Researcher: A phenylalanine on a loop marks this site on the TfoX/Sxy family protein from Acuticoccus. How does the minibinder meet it?

Target sequence: MDEADLQDLFAPFGPVTVNRMFGGKGVWADGVMIALVAYGELYMKTDAANAPMFEGEAPFSFRRGEKTITTNLVKLPAACFDDADMLVRYAASSLEAARRSAAKKPPRRARRGVRKER

Starting binder: EEGLSLEEMKEILESLLGPEQREELREIVKDYPEEEVLPALREAIRQIRMAEESMDPEDFRQFIDIALFFLKEELEEMREEREQAEQQ

A model of the two together, with the target as the first chain:
């Protein structure tokens, strides 16, 4: 899925920006990352609140050494590709999950320069 | 910024990555030429800074793990292609 495909898919939901991250692509809306594209599949941001909507769908997982890392990015249900109302509900749920995450980020480590130090 | 040295970029990444992630990055890049590694590191720093501004600590750690996974795969694929070409 390239950027144009993603913008067309998400058009009923709203504008998205696609950022490349080597072999993957991050999908961003309103300053937060709502999805990942990996190996041609689209995985949506989840948390405890929206995870029930994704029941039965596979999370994005990968190996690190002998460990398997399983993410909270879960495959978009196939029906969403043919049902714009469903796509909007799922994308909105991922935006809300990403917003909850952003609200819990640590305070910005602002360095306002050296203040009166010798 | 395109003037940043490998050491300067490593310092920035050390401030953003946890200890296990820093070790993983070193292992990923140690066998690759600096000319391939430097552009990848600049892009990684840019992406990680964007994620840091918009994620809680657990999601941020996950984002870094994903980015390192893709970096490792990309560099390994490049190496494998070079080795196969050298065998012909």
């Amino acid at each position: 899925m390239d950027e144009a495909d993603l913008q067309d898919l998400f058009a009923p939901f709203g504008p998205v920006t696609v950022n490349r991250m080597f072999g993957g692509k991050g999908v961003w809306a309103d300053g937060v990352m709502i999805a990942l594209v990996a190996y041609g599949e689209l995985y949506m941001k989840t948390d405890a609140a929206n995870a029930p909507m994704f029941e039965g769908e596979a999370p994005f997982s990968f190996r690190r050494g002998e460990k398997t890392i399983t993410t909270n990015l879960v495959k978009l249900p196939a029906a969403c590709f043919d049902d714009a109302d469903m796509l909007v509900r799922y994308a909105a749920s991922s935006l809300e999950a990403a917003r909850r995450s952003a609200a819990k980020k640590p305070p910005r480590r602002a360095r306002r320069g050296v203040r009166k130090e010798r | 910024e395109e003037g940043l040295s490998l050491e300067e970029m490593k310092e920035i990444l050390e401030s953003l990555l946890g200890p296990e992630q820093r070790e993983e990055l070193r292992e990923i890049v140690k066998d690759y030429p600096e000319e391939e590694v430097l552009p990848a590191l600049r892009e990684a720093i840019r992406q990680i800074r964007m994620a840091e501004e918009s994620m809680d600590p657990e999601d941020f750690r996950q984002f870094i793990d994903i980015a390192l996974f893709f970096l490792k795969e990309e560099l390994e694929e490049m190496r494998e292609e070079r080795e196969q070409a050298e065998q012909q």

Modeller: The structures and binding outcomes here are all computed, not measured. That residue, target F22, lies against A40 and A44 of binder helix 3 and L71 and E74 of helix 4. Helix 4 also covers the target's M21, L36, F60 and F62.

Researcher: Taking the start as the incumbent, the best design so far, what does S54A in helix 3 do?

Modeller: It is predicted to be helpful and is carried forward. Serine rested against target V32; alanine touches both V32 and W28. Dropping the hydroxyl probably suits these largely nonpolar neighbours.

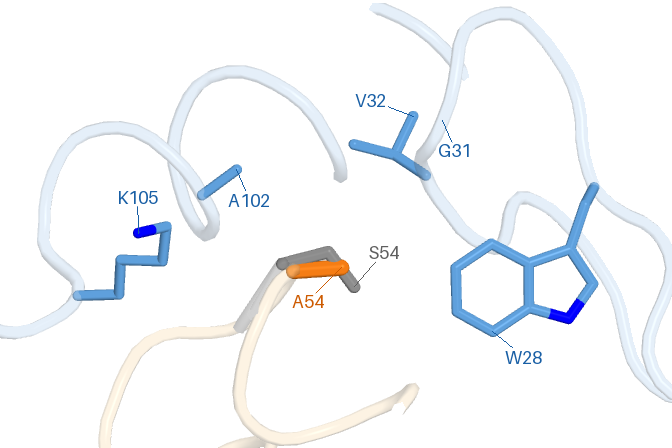
Binder S54A near target W28 and V32, with the old side chain gray, the new one orange and target residues blue. Each close-up shows one of several predicted models, with close polar atoms joined by dashes; a bond that most other predictions lack is treated as absent in the text.

Researcher: What about D59E/F69K, both in helix 4?

Modeller: The pair scores far below the incumbent. Glutamate preserves the salt bridge to target K45 and hydrogen bonds to N72 and S101. Lysine still meets target Y39 and F62 but lets go of F60. A charge among aromatic rings may be costly, though neither mutation is isolated.

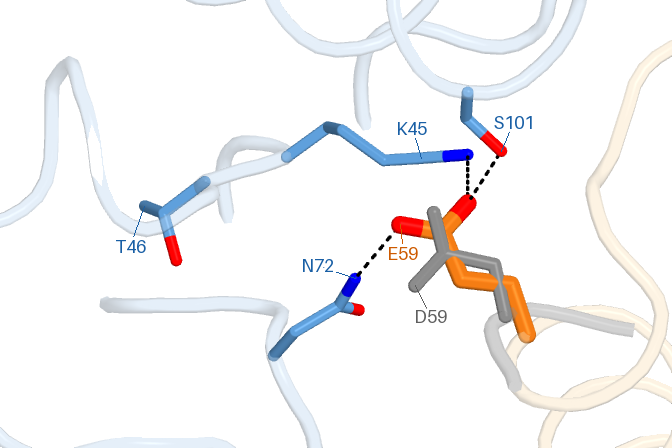
Binder D59E with target K45, N72 and S101.

Researcher: And E24L in helix 2?

Modeller: Predicted affinity is about the same, so the incumbent stays. Leucine leans on target R64 as glutamate did, suggesting that the charge here matters little.

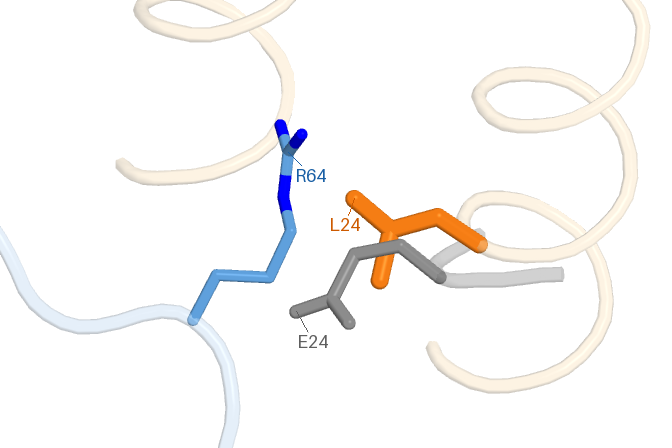
Binder E24L beside target R64.

Researcher: How does E53Q/L71R, spanning helices 3 and 4, fare?

Modeller: The modelled interface deteriorates sharply. Glutamine gives up a salt bridge to target R108. Arginine only grazes target F22, which leucine sat against, and binder E43 and E74 lose that ring too. Either mutation could be responsible.

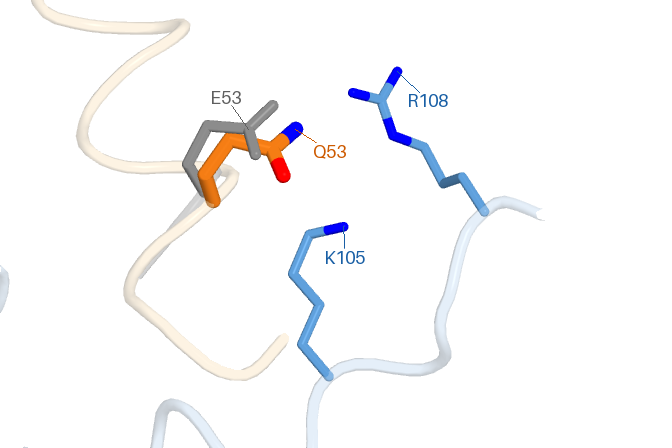
Binder E53Q with target K105 and R108.

Researcher: What happens with L71A alone?

Modeller: It is expected to hurt and is dropped. Alanine still reaches target F22, but presumably covers less of the ring than leucine. Contacts with target M21, F60 and R64 also slip elsewhere.

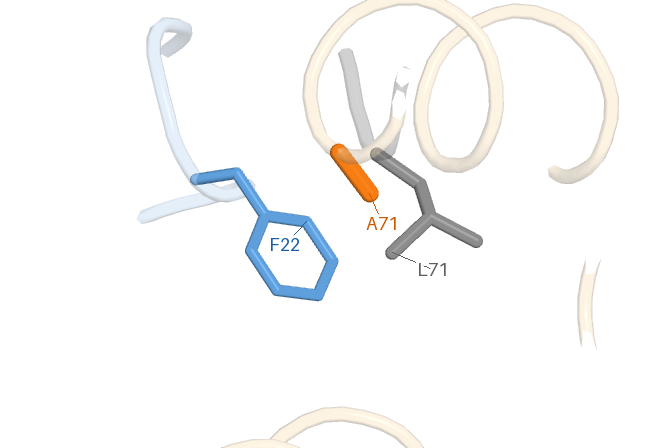
Binder L71A beside target F22.

Researcher: And E43R in helix 3?

Modeller: This step is predicted to be harmless, but is not kept. Arginine largely leaves target F22, which glutamate touched, and binder Q47 loses its hydrogen bond to the target's R20 backbone. Those contacts seem dispensable here.

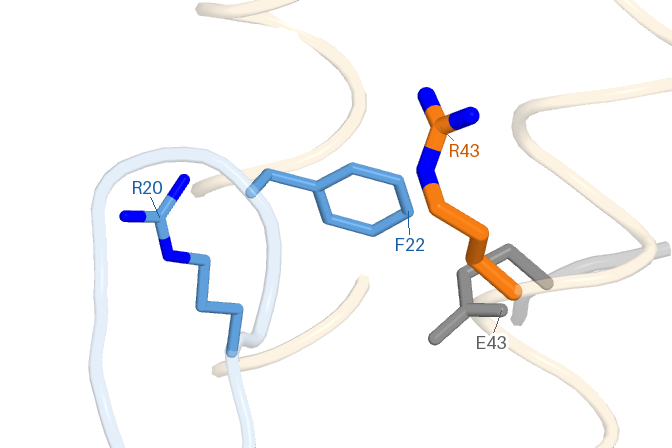
Binder E43R with target R20 and F22.

Researcher: What comes of F63M/I66Q in helix 4?

Modeller: It is predicted to be very harmful, and the binder can no longer be placed reliably. F63 lay against target M21 and M33, while I66 nestled among target M21, L36, F60, F62 and T71. A polar amide plausibly fits that greasy patch poorly, but the two effects are not separated.

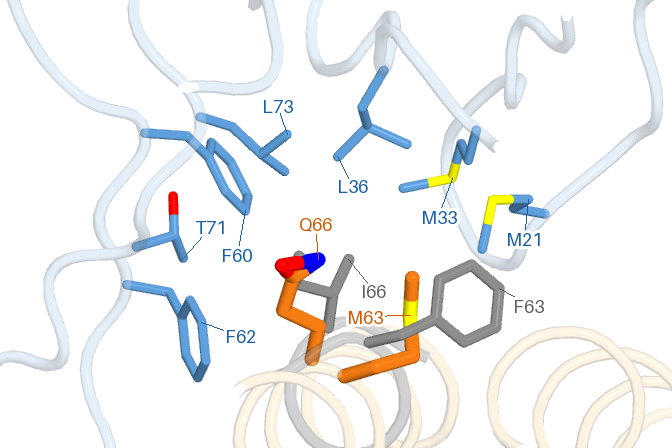
Binder F63M/I66Q with target M21, M33, L36, F60 and F62.

Researcher: What about M55F, in the loop between helices 3 and 4?

Modeller: Predicted affinity is much lower. Both side chains touch target M33, but neighbouring binder D56 loses its backbone-to-backbone hydrogen bond with target S101. The rigid ring may displace a loop that flexible methionine lets settle.

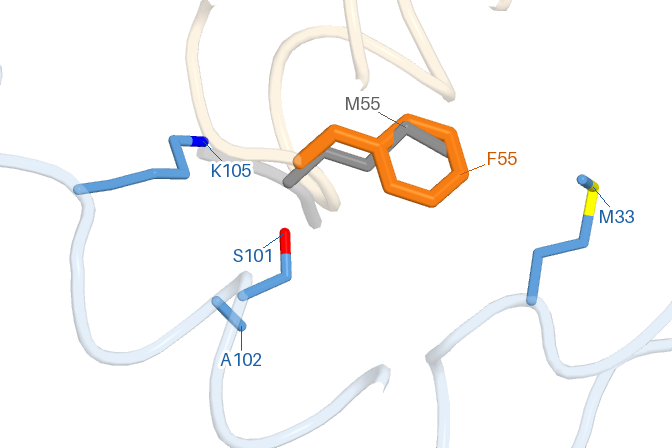
Binder M55F with target M33 and S101.

Researcher: How does D65A in helix 4 compare?

Modeller: It scores level with the incumbent, which stays. A salt bridge to target R64 gives way to nonpolar contact with F62. Perhaps the exchange is even, or the bridge was worth little.

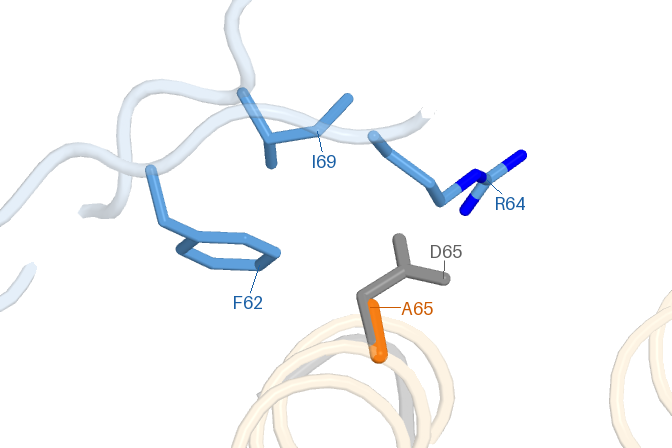
Binder D65A with target F62 and R64.

Researcher: And E43Q/D56G, in helix 3 and the following loop?

Modeller: The modelled interface improves, and both mutations join S54A in the incumbent. Glutamine stays against target F22 and adds a hydrogen bond to the R20 backbone; unlike glutamate, its side chain can donate one. Glycine sheds a salt bridge to target K104 but retains the backbone bonds to S101, while binder P57 and D59 settle against K104 and S101, respectively. The new bond or a more pliable loop could explain the gain.

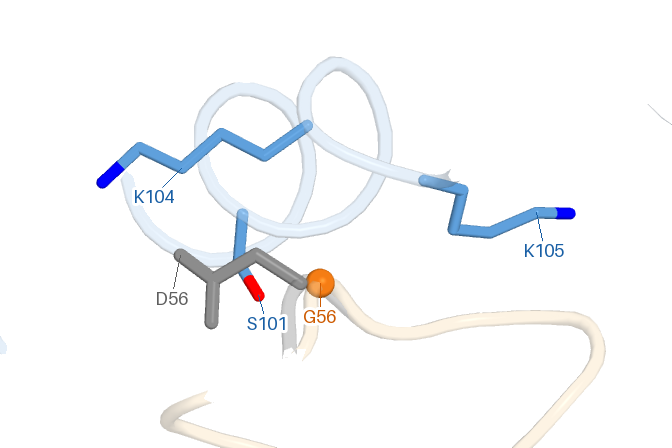
Binder D56G with target S101, K104 and K105.

Researcher: What does E24V/F60L do, in binder helices 2 and 4?

Modeller: It is expected neither to help nor to hurt, and is left behind. Valine maintains the contact with target R64. The binder's position 60 has no lasting contact with the target as either residue.

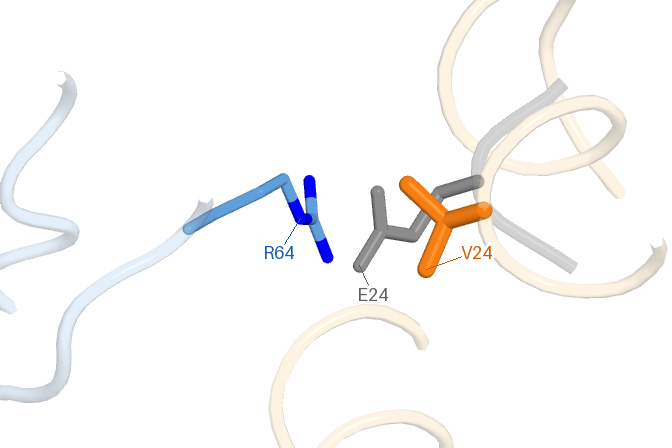
Binder E24V beside target R64.

Researcher: How about E1S/M50R, at the amino terminus and in helix 3?

Modeller: Predicted affinity hardly moves, so the incumbent stands. Position 1 never engages the target consistently. Arginine lies along target N19 and W28 as methionine did, and adds a hydrogen bond to N19.

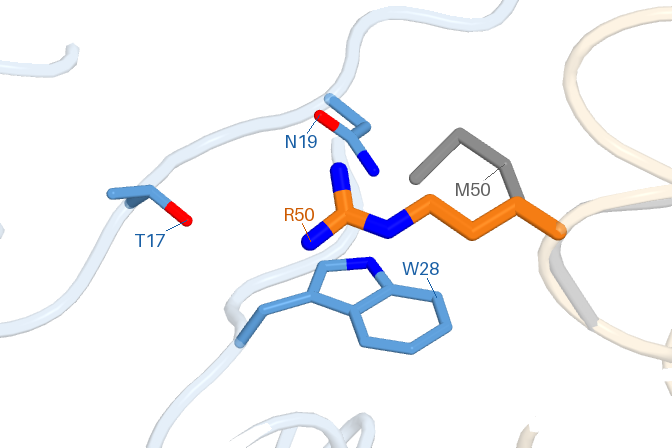
Binder M50R, from E1S/M50R, with target N19 and W28.

Researcher: And M50R by itself?

Modeller: It too is predicted to be harmless, and is not adopted. The same contacts appear, so arginine's long stem can apparently stand in for methionine against target W28, with no net benefit from the extra hydrogen bond.

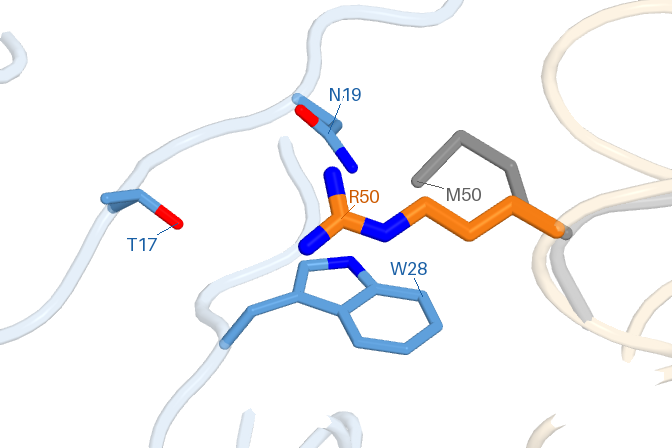
Binder M50R with target T17, N19 and W28.

Researcher: What follows from E53R/Q62E, in helices 3 and 4?

Modeller: The modelled interface holds steady, and the incumbent remains. Position 53 loses its backbone hydrogen bond to target K105. Glutamate keeps glutamine's contact with target T71 and its bond to the N72 backbone, but not the bond to that side chain. Together, these polar losses appear affordable.

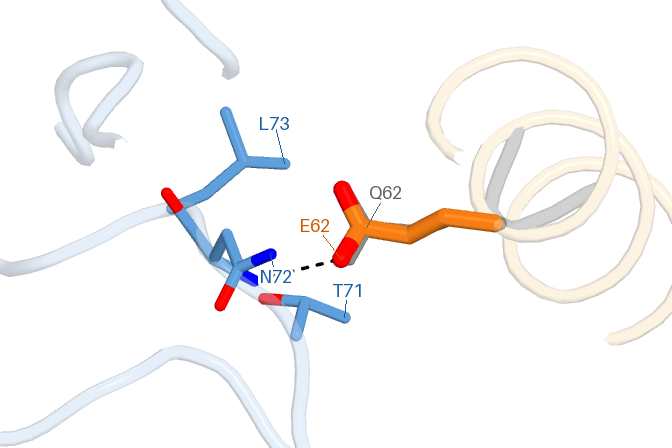
Binder Q62E with target T71 and N72.

Researcher: And F63H/F69L in helix 4?

Modeller: This step scores about even with the incumbent and does not replace it. Histidine takes over the contacts with target M21 and M33, perhaps because it is also a flat ring. Leucine loses target Y39 but still supplies a nonpolar surface to F60 and F62.

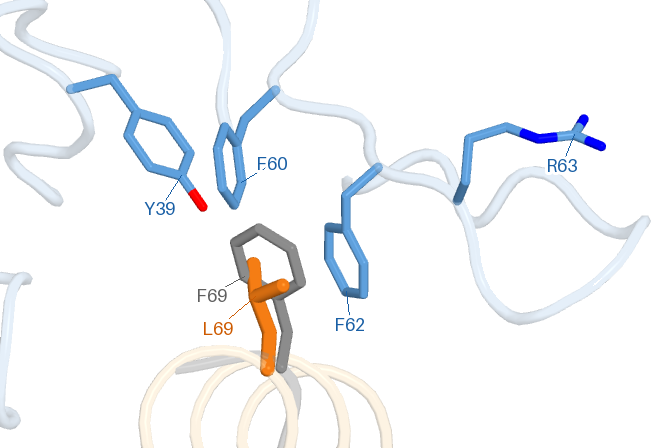
Binder F69L with target Y39, F60 and F62.

Researcher: What about M55F/I66K, in the loop and helix 4?

Modeller: It is expected to hurt badly, and no dependable bound arrangement emerges. Methionine touched target M33, and isoleucine occupied the nonpolar patch around target L36. Burying lysine there is probably unfavourable, but M55F was very damaging alone, so lysine's share is unknown.

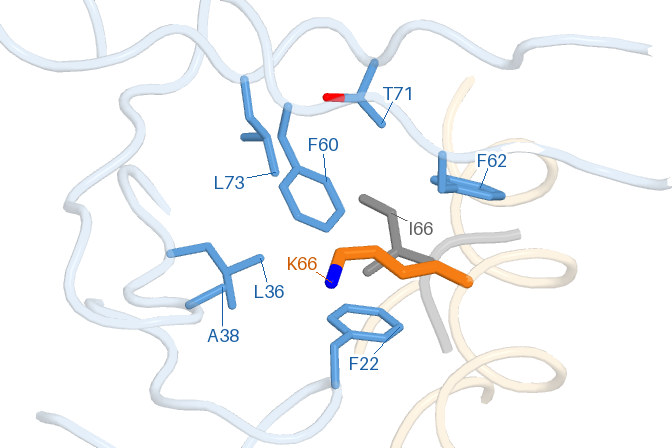
Binder I66K with target L36, F60, F62 and T71.

Researcher: Which design comes out best overall?

Modeller: The one carrying E43Q/S54A/D56G. Its predicted affinity is higher than the start's, and its interface is modelled with confidence.

Final binder: EEGLSLEEMKEILESLLGPEQREELREIVKDYPEEEVLPALRQAIRQIRMAEEAMGPEDFRQFIDIALFFLKEELEEMREEREQAEQQ

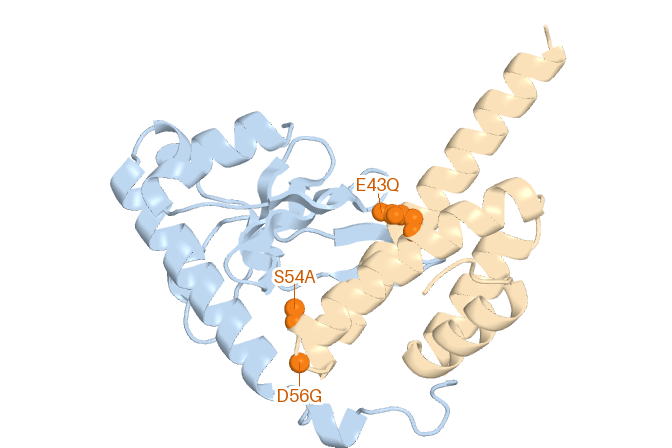
The final complex, with the target pale blue, the binder pale orange and the E43Q/S54A/D56G changes as orange spheres.

Researcher: So what does this target want from a binder?

Modeller: The predictions favor a nonpolar face on helix 4. Binder F63, I66, F69 and F70 cover the target's patch around M21, L36, F60 and F62, though F70 was never varied. Against target F22, leucine at binder position 71 does better than alanine. Histidine at 63 and leucine at 69 are tolerated together.

Around that core, they favor alanine at binder position 54, methionine at 55, and glutamine at 43 paired with glycine at 56, with the loop backbone bonded to target S101. Binder D59 supplies an acid for target K45, while positions 24, 50 and 65 accept the substitutions tried.

Avoid phenylalanine at binder position 55 and shrinking L71 to alanine. Be wary too of polar or charged residues at 66 and positive charges at 69 or 71, although that evidence comes only from paired mutations.